Fitting a nanobody to the strands and loops of an acyloxyacyl hydrolase

This site poses a problem of mixed chemistry: a binder must cover exposed hydrophobic side chains without stranding the polar and charged groups beside them. The target is acyloxyacyl hydrolase from Oceanospirillales, possibly a single domain of it, and the binder is a nanobody. All structures and binding effects here are computed, not measured. Numbering runs sequentially along each chain rather than following an antibody scheme.

Target sequence: MGFVRTASTLGALLLSVPAPSASAEDYRLAVGAGVFDPLGSGTTGMLSVMLEGPAVQSIWSIRPALVGFALERSGYYLGIGGHKEFSLAQKWHWGVATGLGYYHQGAERNELGYDIEFYSRISISYQLSSRQAVRAEFGHISNADLGEENPGSETATLSWISHF

Starting nanobody: QVQLQESGGGLVQAGGSLRLSCAASAAGFIINIMGWYRQAPGKERAAAAAANLLGLGLAADSVKGRFTISRDNAKNTVYLQMNSLKPEDTAVYYCAARIFSRRGPRYWGQGTQVTVSS

Here is the predicted structure of the unmutated complex.
Amino acid sequence: MGFVRTASTLGALLLSVPAPSASAEDYRLAVGAGVFDPLGSGTTGMLSVMLEGPAVQSIWSIRPALVGFALERSGYYLGIGGHKEFSLAQKWHWGVATGLGYYHQGAERNELGYDIEFYSRISISYQLSSRQAVRAEFGHISNADLGEENPGSETATLSWISHF
Amino acid sequence: QVQLQESGGGLVQAGGSLRLSCAASAAGFIINIMGWYRQAPGKERAAAAAANLLGLGLAADSVKGRFTISRDNAKNTVYLQMNSLKPEDTAVYYCAARIFSRRGPRYWGQGTQVTVSS
Repeated sequence: MGFVRTASTLGALLLSVPAPSASAEDYRLAVGAGVFDPLGSGTTGMLSVMLEGPAVQSIWSIRPALVGFALERSGYYLGIGGHKEFSLAQKWHWGVATGLGYYHQGAERNELGYDIEFYSRISISYQLSSRQAVRAEFGHISNADLGEENPGSETATLSWISHF
Repeated sequence: QVQLQESGGGLVQAGGSLRLSCAASAAGFIINIMGWYRQAPGKERAAAAAANLLGLGLAADSVKGRFTISRDNAKNTVYLQMNSLKPEDTAVYYCAARIFSRRGPRYWGQGTQVTVSS
């Protein structure tokens, strides 16, 4: 009850942030919703946020990023990483994000076997305007067998992207 | 196709160091995570260390503080620096690669022998 209200309030506030500039060097905020473990038995609703900085030329023009998600049953992830987009067609892009972060499972059905998890995603996005886009993302979270167990999981999310 | 080639193995005295290298050729593929597994005689293969595209990496608890993984994306190569080697580190070390959206390694190198003598 309180978690759902808090997440909804935060999402509304983040979606209302004005975008100060429409350039490729701006920051981007992704706010989304989706499903954790969509292919398994621990399927759980999720809310996600990713803050992307300007592209850094010295690392392949990758955007450094802070990423987090929260699960219906109190699980969460907080990580750092990067995101890079490539053109598919006019207004269409695909992208790759990768990172490393801390995971708290919350519920037993969402156990991943270690607190530190690699989280990688591939996406397709559509630029609605100079400042707004939508992104569909499929991800994989895993400790790369460095924990005692590595059940791993996937994520599927749809996000609203604001450039500023 | 991803092909992985290890090098740098050999015989070393306890307390010594070795640096393993793994060069990847990955025509048309993005290699999400590269890492090292090892298989001691009579044991199952176990993960030793892994690093993502950004070079963010972890080592297994059994080798933490002694093994360090690094990744050079310009050369598409991953390194395992092994310090303070012990006889129990004797194993065949395999380079492994995970592509995006897979649970386990998809590609394996042929392995390189590391032998640590007393």

In the starting model, binder I33, A50, N52 and L58 gather around target F118, while binder R98 and R103 form salt bridges with target D145 and E154, respectively.

1. Q: What comes of N to D at position 32 in CDR1 and L to V at position 54 in CDR2? A: The pair is predicted to strengthen binding and is carried forward. Binder N32 hydrogen-bonds to target T98 and S120, whereas D32 keeps only the S120 bond. The smaller V54 meets target I62, G81 and T98 as leucine does, and binder N73 leaves target W60. A carboxylate may suit the serine hydroxyl, but neither substitution is tested alone.

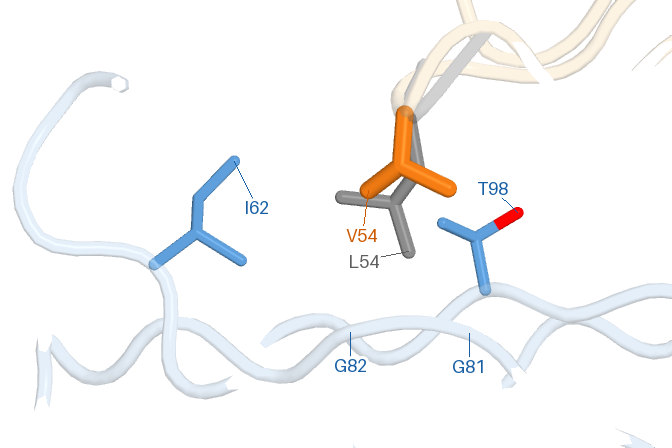
L to V at position 54, with the old binder overlaid on the new pose, the old side chain gray, the new one orange and target I62, G81, G82 and T98 blue. Only one of the repeated predictions is pictured each time, with dashes for its possible hydrogen bonds; the discussion ignores those that don't recur across predictions.

2. Q: What about A to L at position 50 in CDR2, with S to W at position 101 and R to K at position 106 in CDR3? A: Predicted binding is greatly reduced against the best design so far, which stays in place. L50 reaches beyond target F118 to A144 and L146, and the nanobody repositions. W101 loses serine's faint contact with target I122, and K106 lacks arginine's salt bridge to target D145. Crowding and the missing ion pair may both contribute.

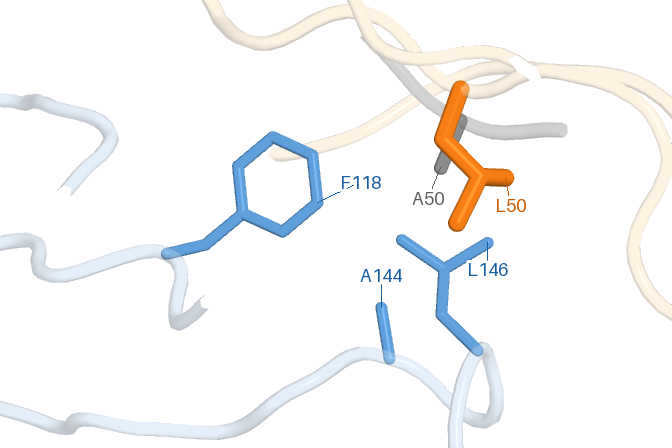
A to L at position 50, beside target F118, A144 and L146.

3. Q: How do R to A at position 98 and F to L at position 100, both in CDR3, fare? A: They are predicted to stabilize the complex, and both are kept. A98 gives up the salt bridge to target D145. L100 retains phenylalanine's hydrophobic partners, target V96 and I122, but not S120 and R121. As the binder resettles, its D32 switches from target S120 to T98, and its framework Y37 from target D145 to the A144 backbone. Smaller side chains may permit a better overall fit.

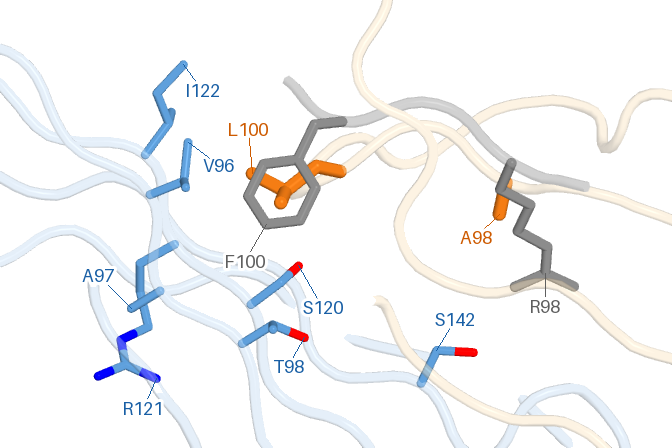
F to L at position 100 and R to A at position 98, with target V96, S120, R121, I122 and S142.

4. Q: What follows from I to E at position 30 in CDR1 and G to N at position 57 in CDR2? A: This mutant is predicted to weaken binding sharply and is dropped. I30 rests against target W94, a contact that glutamate loses, probably because a charged group suits the aromatic surface poorly. N57 only grazes target L100, as glycine does, along with F118. The binder moves, and its S101 loses hydrogen bonds to target S120 and packing against I122.

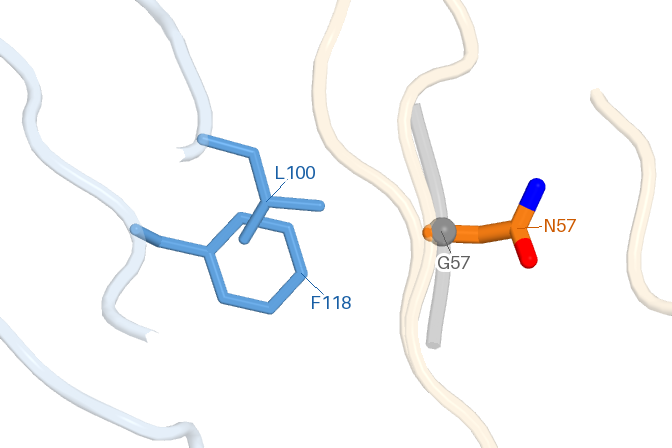
G to N at position 57, near target L100 and F118.

5. Q: What is the effect of G to A at position 57 and L to I at position 58 in CDR2, with S to G at position 101 in CDR3? A: Predicted binding is improved, making this the best design so far. I58 keeps target I116 and L146 and trades Y114 for L100 and F118, so its branching may fit this hydrophobic patch better. A57 still only brushes target L100. G101 sheds serine's other contacts along target S120 to I122 but preserves the backbone hydrogen bond to S120. The gain cannot be assigned to any single substitution.

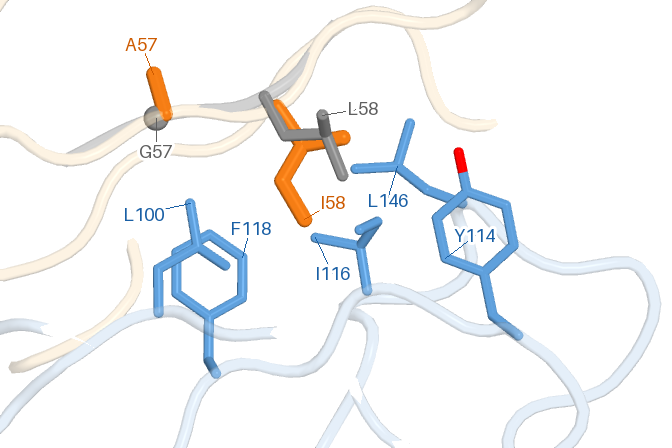
L to I at position 58 and G to A at position 57, with target L100, Y114, I116, F118 and L146.

6. Q: What happens with I to V at position 33 in CDR1, plus G to E at position 101 and R to P at position 102 in CDR3? A: The set is predicted to be deleterious and is not kept. V33 still meets target F118, and P102 exchanges a marginal contact with target H140 for packing against F138. However, E101 loses the backbone bond to target S120, and binder R103 releases target H140, P151 and G152, suggesting a distorted CDR3.

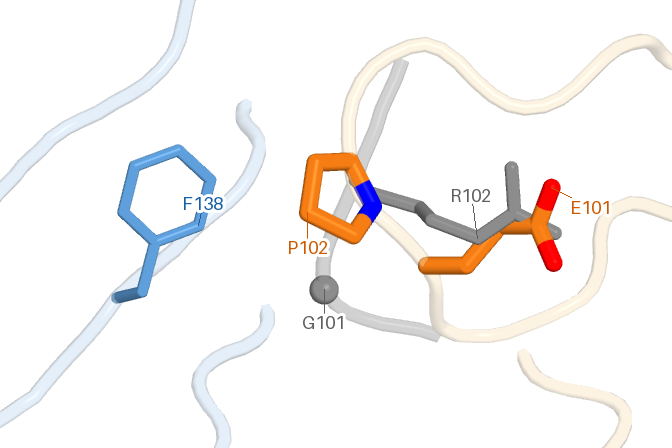
G to E at position 101 and R to P at position 102 near target F138, with the old binder overlaid on the new pose.

7. Q: What do A to L at position 50 and N to I at position 52 in CDR2 do, together with R to N at position 106 in CDR3? A: They are predicted to destabilize the complex severely and are discarded. The mutant cannot be placed reliably, so its contacts are unknown. In the best design so far, A50 and N52 lie against target F118, N52 hydrogen-bonds to target T98 and the G99 backbone, and R106 pairs with target D145. An isoleucine side chain cannot make those hydrogen bonds, nor asparagine that salt bridge, which may explain the loss.

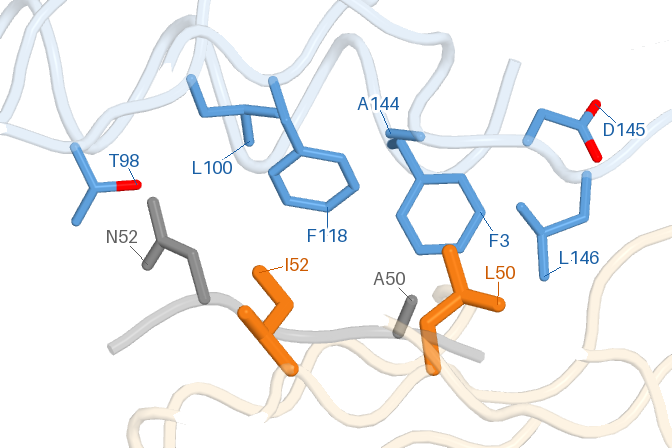
N to I at position 52 and A to L at position 50, with target T98, L100, F118, A144 and L146.

8. Q: How does the complex respond to A to K at position 50 in CDR2 and R to Y at position 103 in CDR3? A: Predicted binding falls steeply, and neither is retained. No dependable arrangement emerges, leaving only the old contacts as clues. Lysine would put a long, charged chain where alanine meets target F118. Tyrosine cannot replace arginine's salt bridge to target E154 and may also forfeit its bonds to the P151 and G152 backbone.

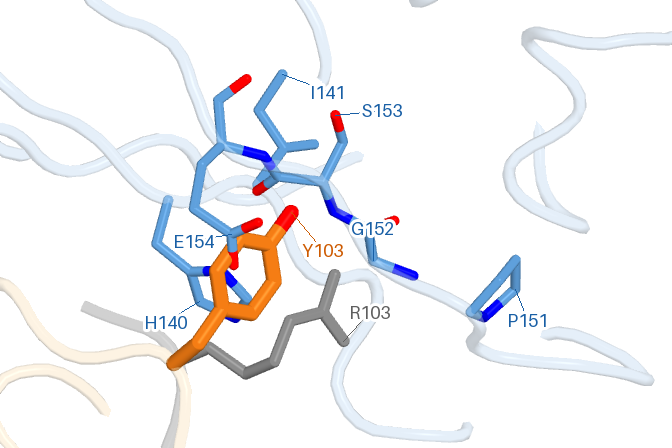
R to Y at position 103, overlaid on the earlier design's pose, with target H140, P151, G152 and E154.

9. Q: What about L to E at position 100 and R to K at position 106, both in CDR3? A: The pair is predicted to be strongly deleterious and is set aside. E100 keeps target I122 but loses V96 and S120, and the neighbouring binder G101 loses its backbone bond. A carboxylate is probably costly on this largely nonpolar patch. K106 again fails to hold target D145, suggesting that charge alone does not replace arginine's reach and shape.

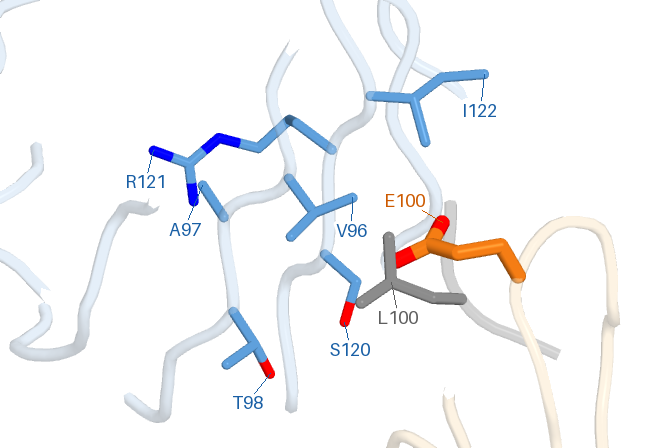
L to E at position 100, among target V96, T98, S120 and I122.

10. Q: What results from I to F at position 58 in CDR2 and G to P at position 101 in CDR3? A: Binding is predicted to weaken greatly, so the best design so far stands. F58 keeps target I116 and L146 and gains Y114, but leaves L100 and F118. P101 touches target I122 in place of glycine's backbone bond to S120, while binder L100 loses target I122. Proline's rigid ring and missing amide hydrogen plausibly interfere with backbone pairing.

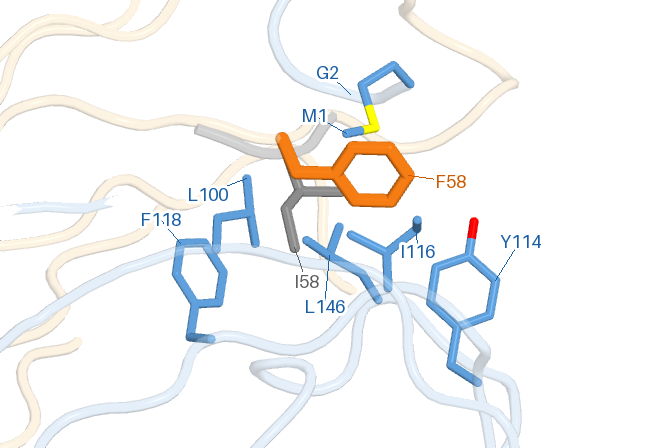
I to F at position 58, with the old binder overlaid on the new pose, beside target L100, Y114, I116, F118 and L146.

11. Q: How do L to I at position 53 in CDR2 and R to L at position 103 in CDR3 fare? A: Predicted binding is reduced, and the mutant is dropped. I53 sits more fully against target T98 than leucine does. L103 still lies along target H140 and E154 but lacks the salt bridge and the bonds to the P151 and G152 backbone. Packing alone seems insufficient here, though binder I30 and G101 also lose their contacts.

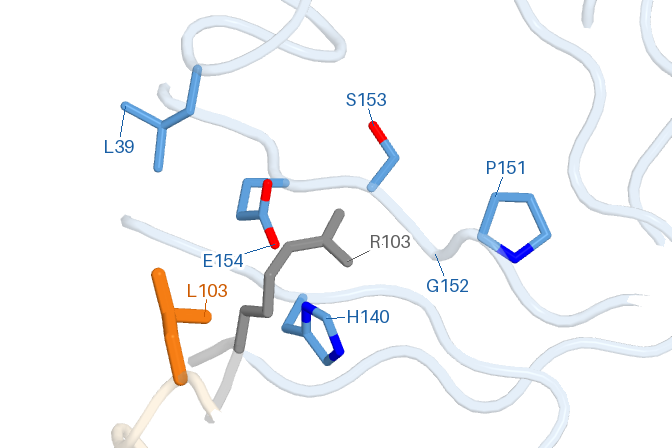
R to L at position 103, with target H140, P151, G152 and E154.

12. Q: What comes of V to Q at position 54 in CDR2 with R to Y at position 103 in CDR3? A: Together they are predicted to destabilize the complex greatly and are not kept. Where valine simply touches target T98, Q54 also reaches G81 and G82 and hydrogen-bonds to T98 and the G82 backbone. Yet binder D32 and N52 lose their own bonds to target T98, perhaps through competition. Y103 retains only target H140, without arginine's polar network.

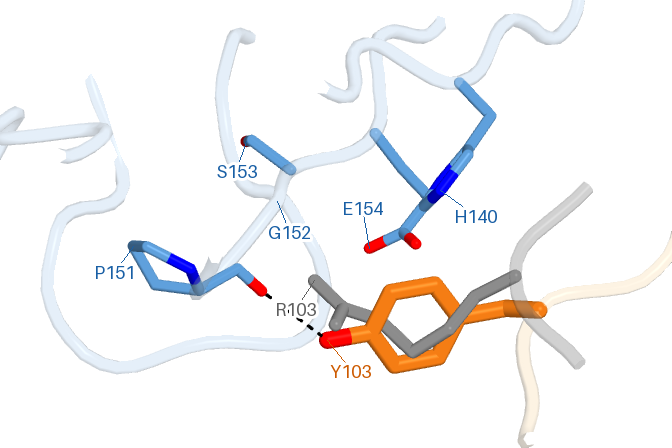
R to Y at position 103, beside target H140, P151, G152 and E154.

13. Q: What happens in CDR2 with N to G at position 52, L to S at position 53 and A to F at position 59? A: The combination is predicted to be highly deleterious and is discarded. Its placement is too uncertain to reveal new contacts. L53 and A59 only skim target T98 and L146, respectively, whereas N52 engages target T98, G99 and F118. Removing the asparagine is a plausible cause, but the other substitutions could matter too.

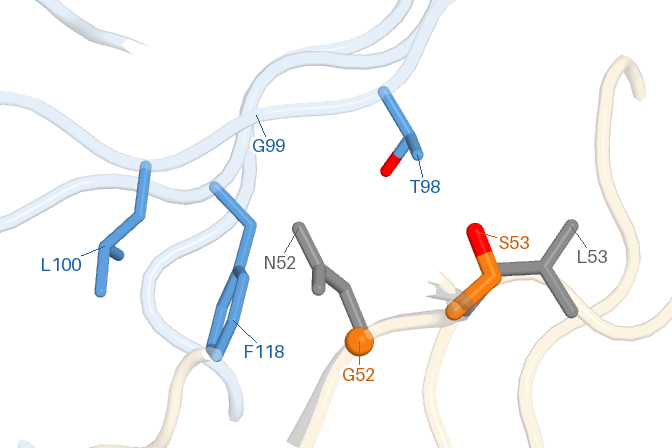
N to G at position 52 and L to S at position 53, overlaid on the earlier design's pose, with target T98, G99, L100 and F118.

14. Q: What is the effect of I to Y at position 33 in CDR1 and A to M at position 50 in CDR2? A: Predicted binding is sharply reduced, and neither goes forward. Both keep target F118 and reach A144, while Y33 adds a hydrogen bond to target S142 and M50 touches target L146. These gains do not explain the result. Binder G101 does lose its backbone bond to target S120, hinting that bulk here disturbs the fit elsewhere.

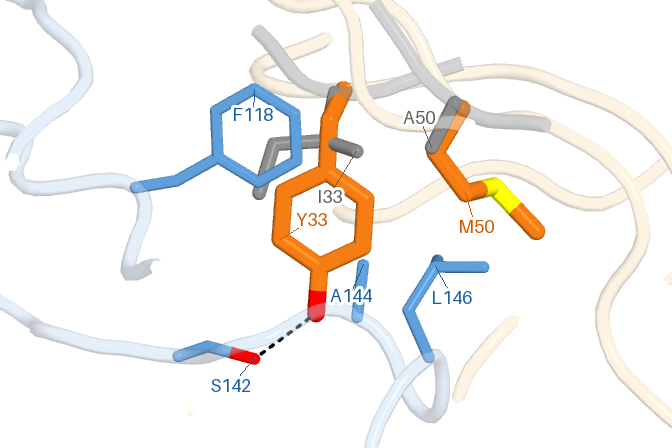
I to Y at position 33 and A to M at position 50, with target F118, S142, A144 and L146.

15. Q: What about I to F at position 30 in CDR1 and A to I at position 50 in CDR2? A: This mutant is predicted to weaken binding and is set aside. F30 extends from target W94 to F86, and I50 from target F118 to A144. Meanwhile binder A47 leaves target D145, and binder N52 loses its bond to the target G99 backbone. A larger residue at position 50 may push its neighbours out of place.

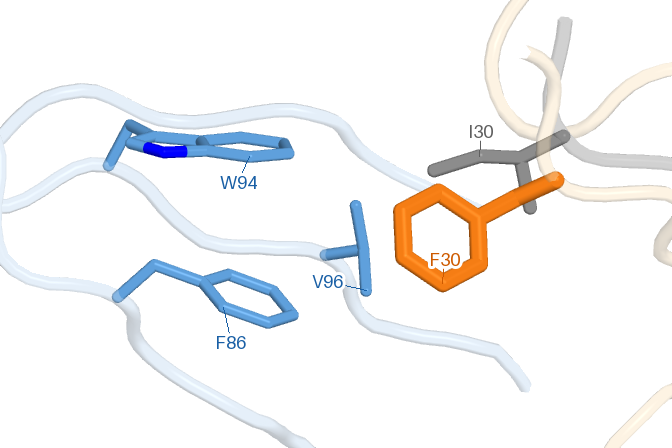
I to F at position 30, near target F86, W94 and V96.

16. Q: What follows from A to G at position 57 in CDR2 and R to G at position 103 in CDR3? A: They are predicted to weaken binding greatly and are not retained. Position 57 remains at the fringe of target L100. G103 makes a backbone hydrogen bond to target H140 but loses all of arginine's side-chain interactions, a likely cost. The nanobody also moves, separating binder L56, I58 and G101 from target G99, L100 and S120, respectively.

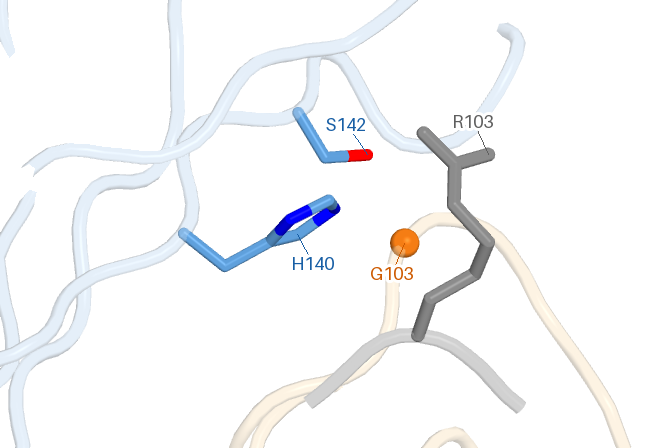
R to G at position 103 near target H140 and S142, with the old binder overlaid on the new pose.

The best design overall is mutant 5, whose predicted binding is greatly improved over the start. It carries D32, V54, A57, I58, A98, L100 and G101, accumulated from mutants 1, 3 and 5.

Final nanobody: QVQLQESGGGLVQAGGSLRLSCAASAAGFIIDIMGWYRQAPGKERAAAAAANLVGLAIAADSVKGRFTISRDNAKNTVYLQMNSLKPEDTAVYYCAAAILGRRGPRYWGQGTQVTVSS

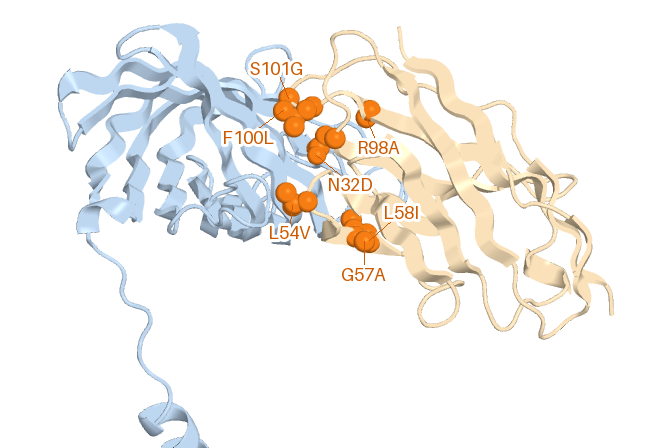
The whole final complex, with the target pale blue, the binder pale orange and side chains that differ from the start as orange spheres.

Because every mutant combines substitutions, lessons about single positions are inferences. The predictions favor moderately sized aliphatic side chains over the target's hydrophobic surface: binder I30 against target W94, I33 and I58 around target F118, and L100 between target V96 and I122. They also favor small residues at binder positions 50 and 101, with alanine beside target F118 and glycine pairing with the S120 backbone.

The favored polar anchors are binder D32 and N52 at target T98, R103 at target E154 and the P151 and G152 backbone, and R106 at target D145. The salt bridge from binder R98 appears dispensable. The predictions argue against enlarging position 50, placing glutamate at 30 or 100, putting bulk or proline at 101, and replacing N52, R103 or R106. Above all, they favor preserving this polar network over adding contacts with larger side chains.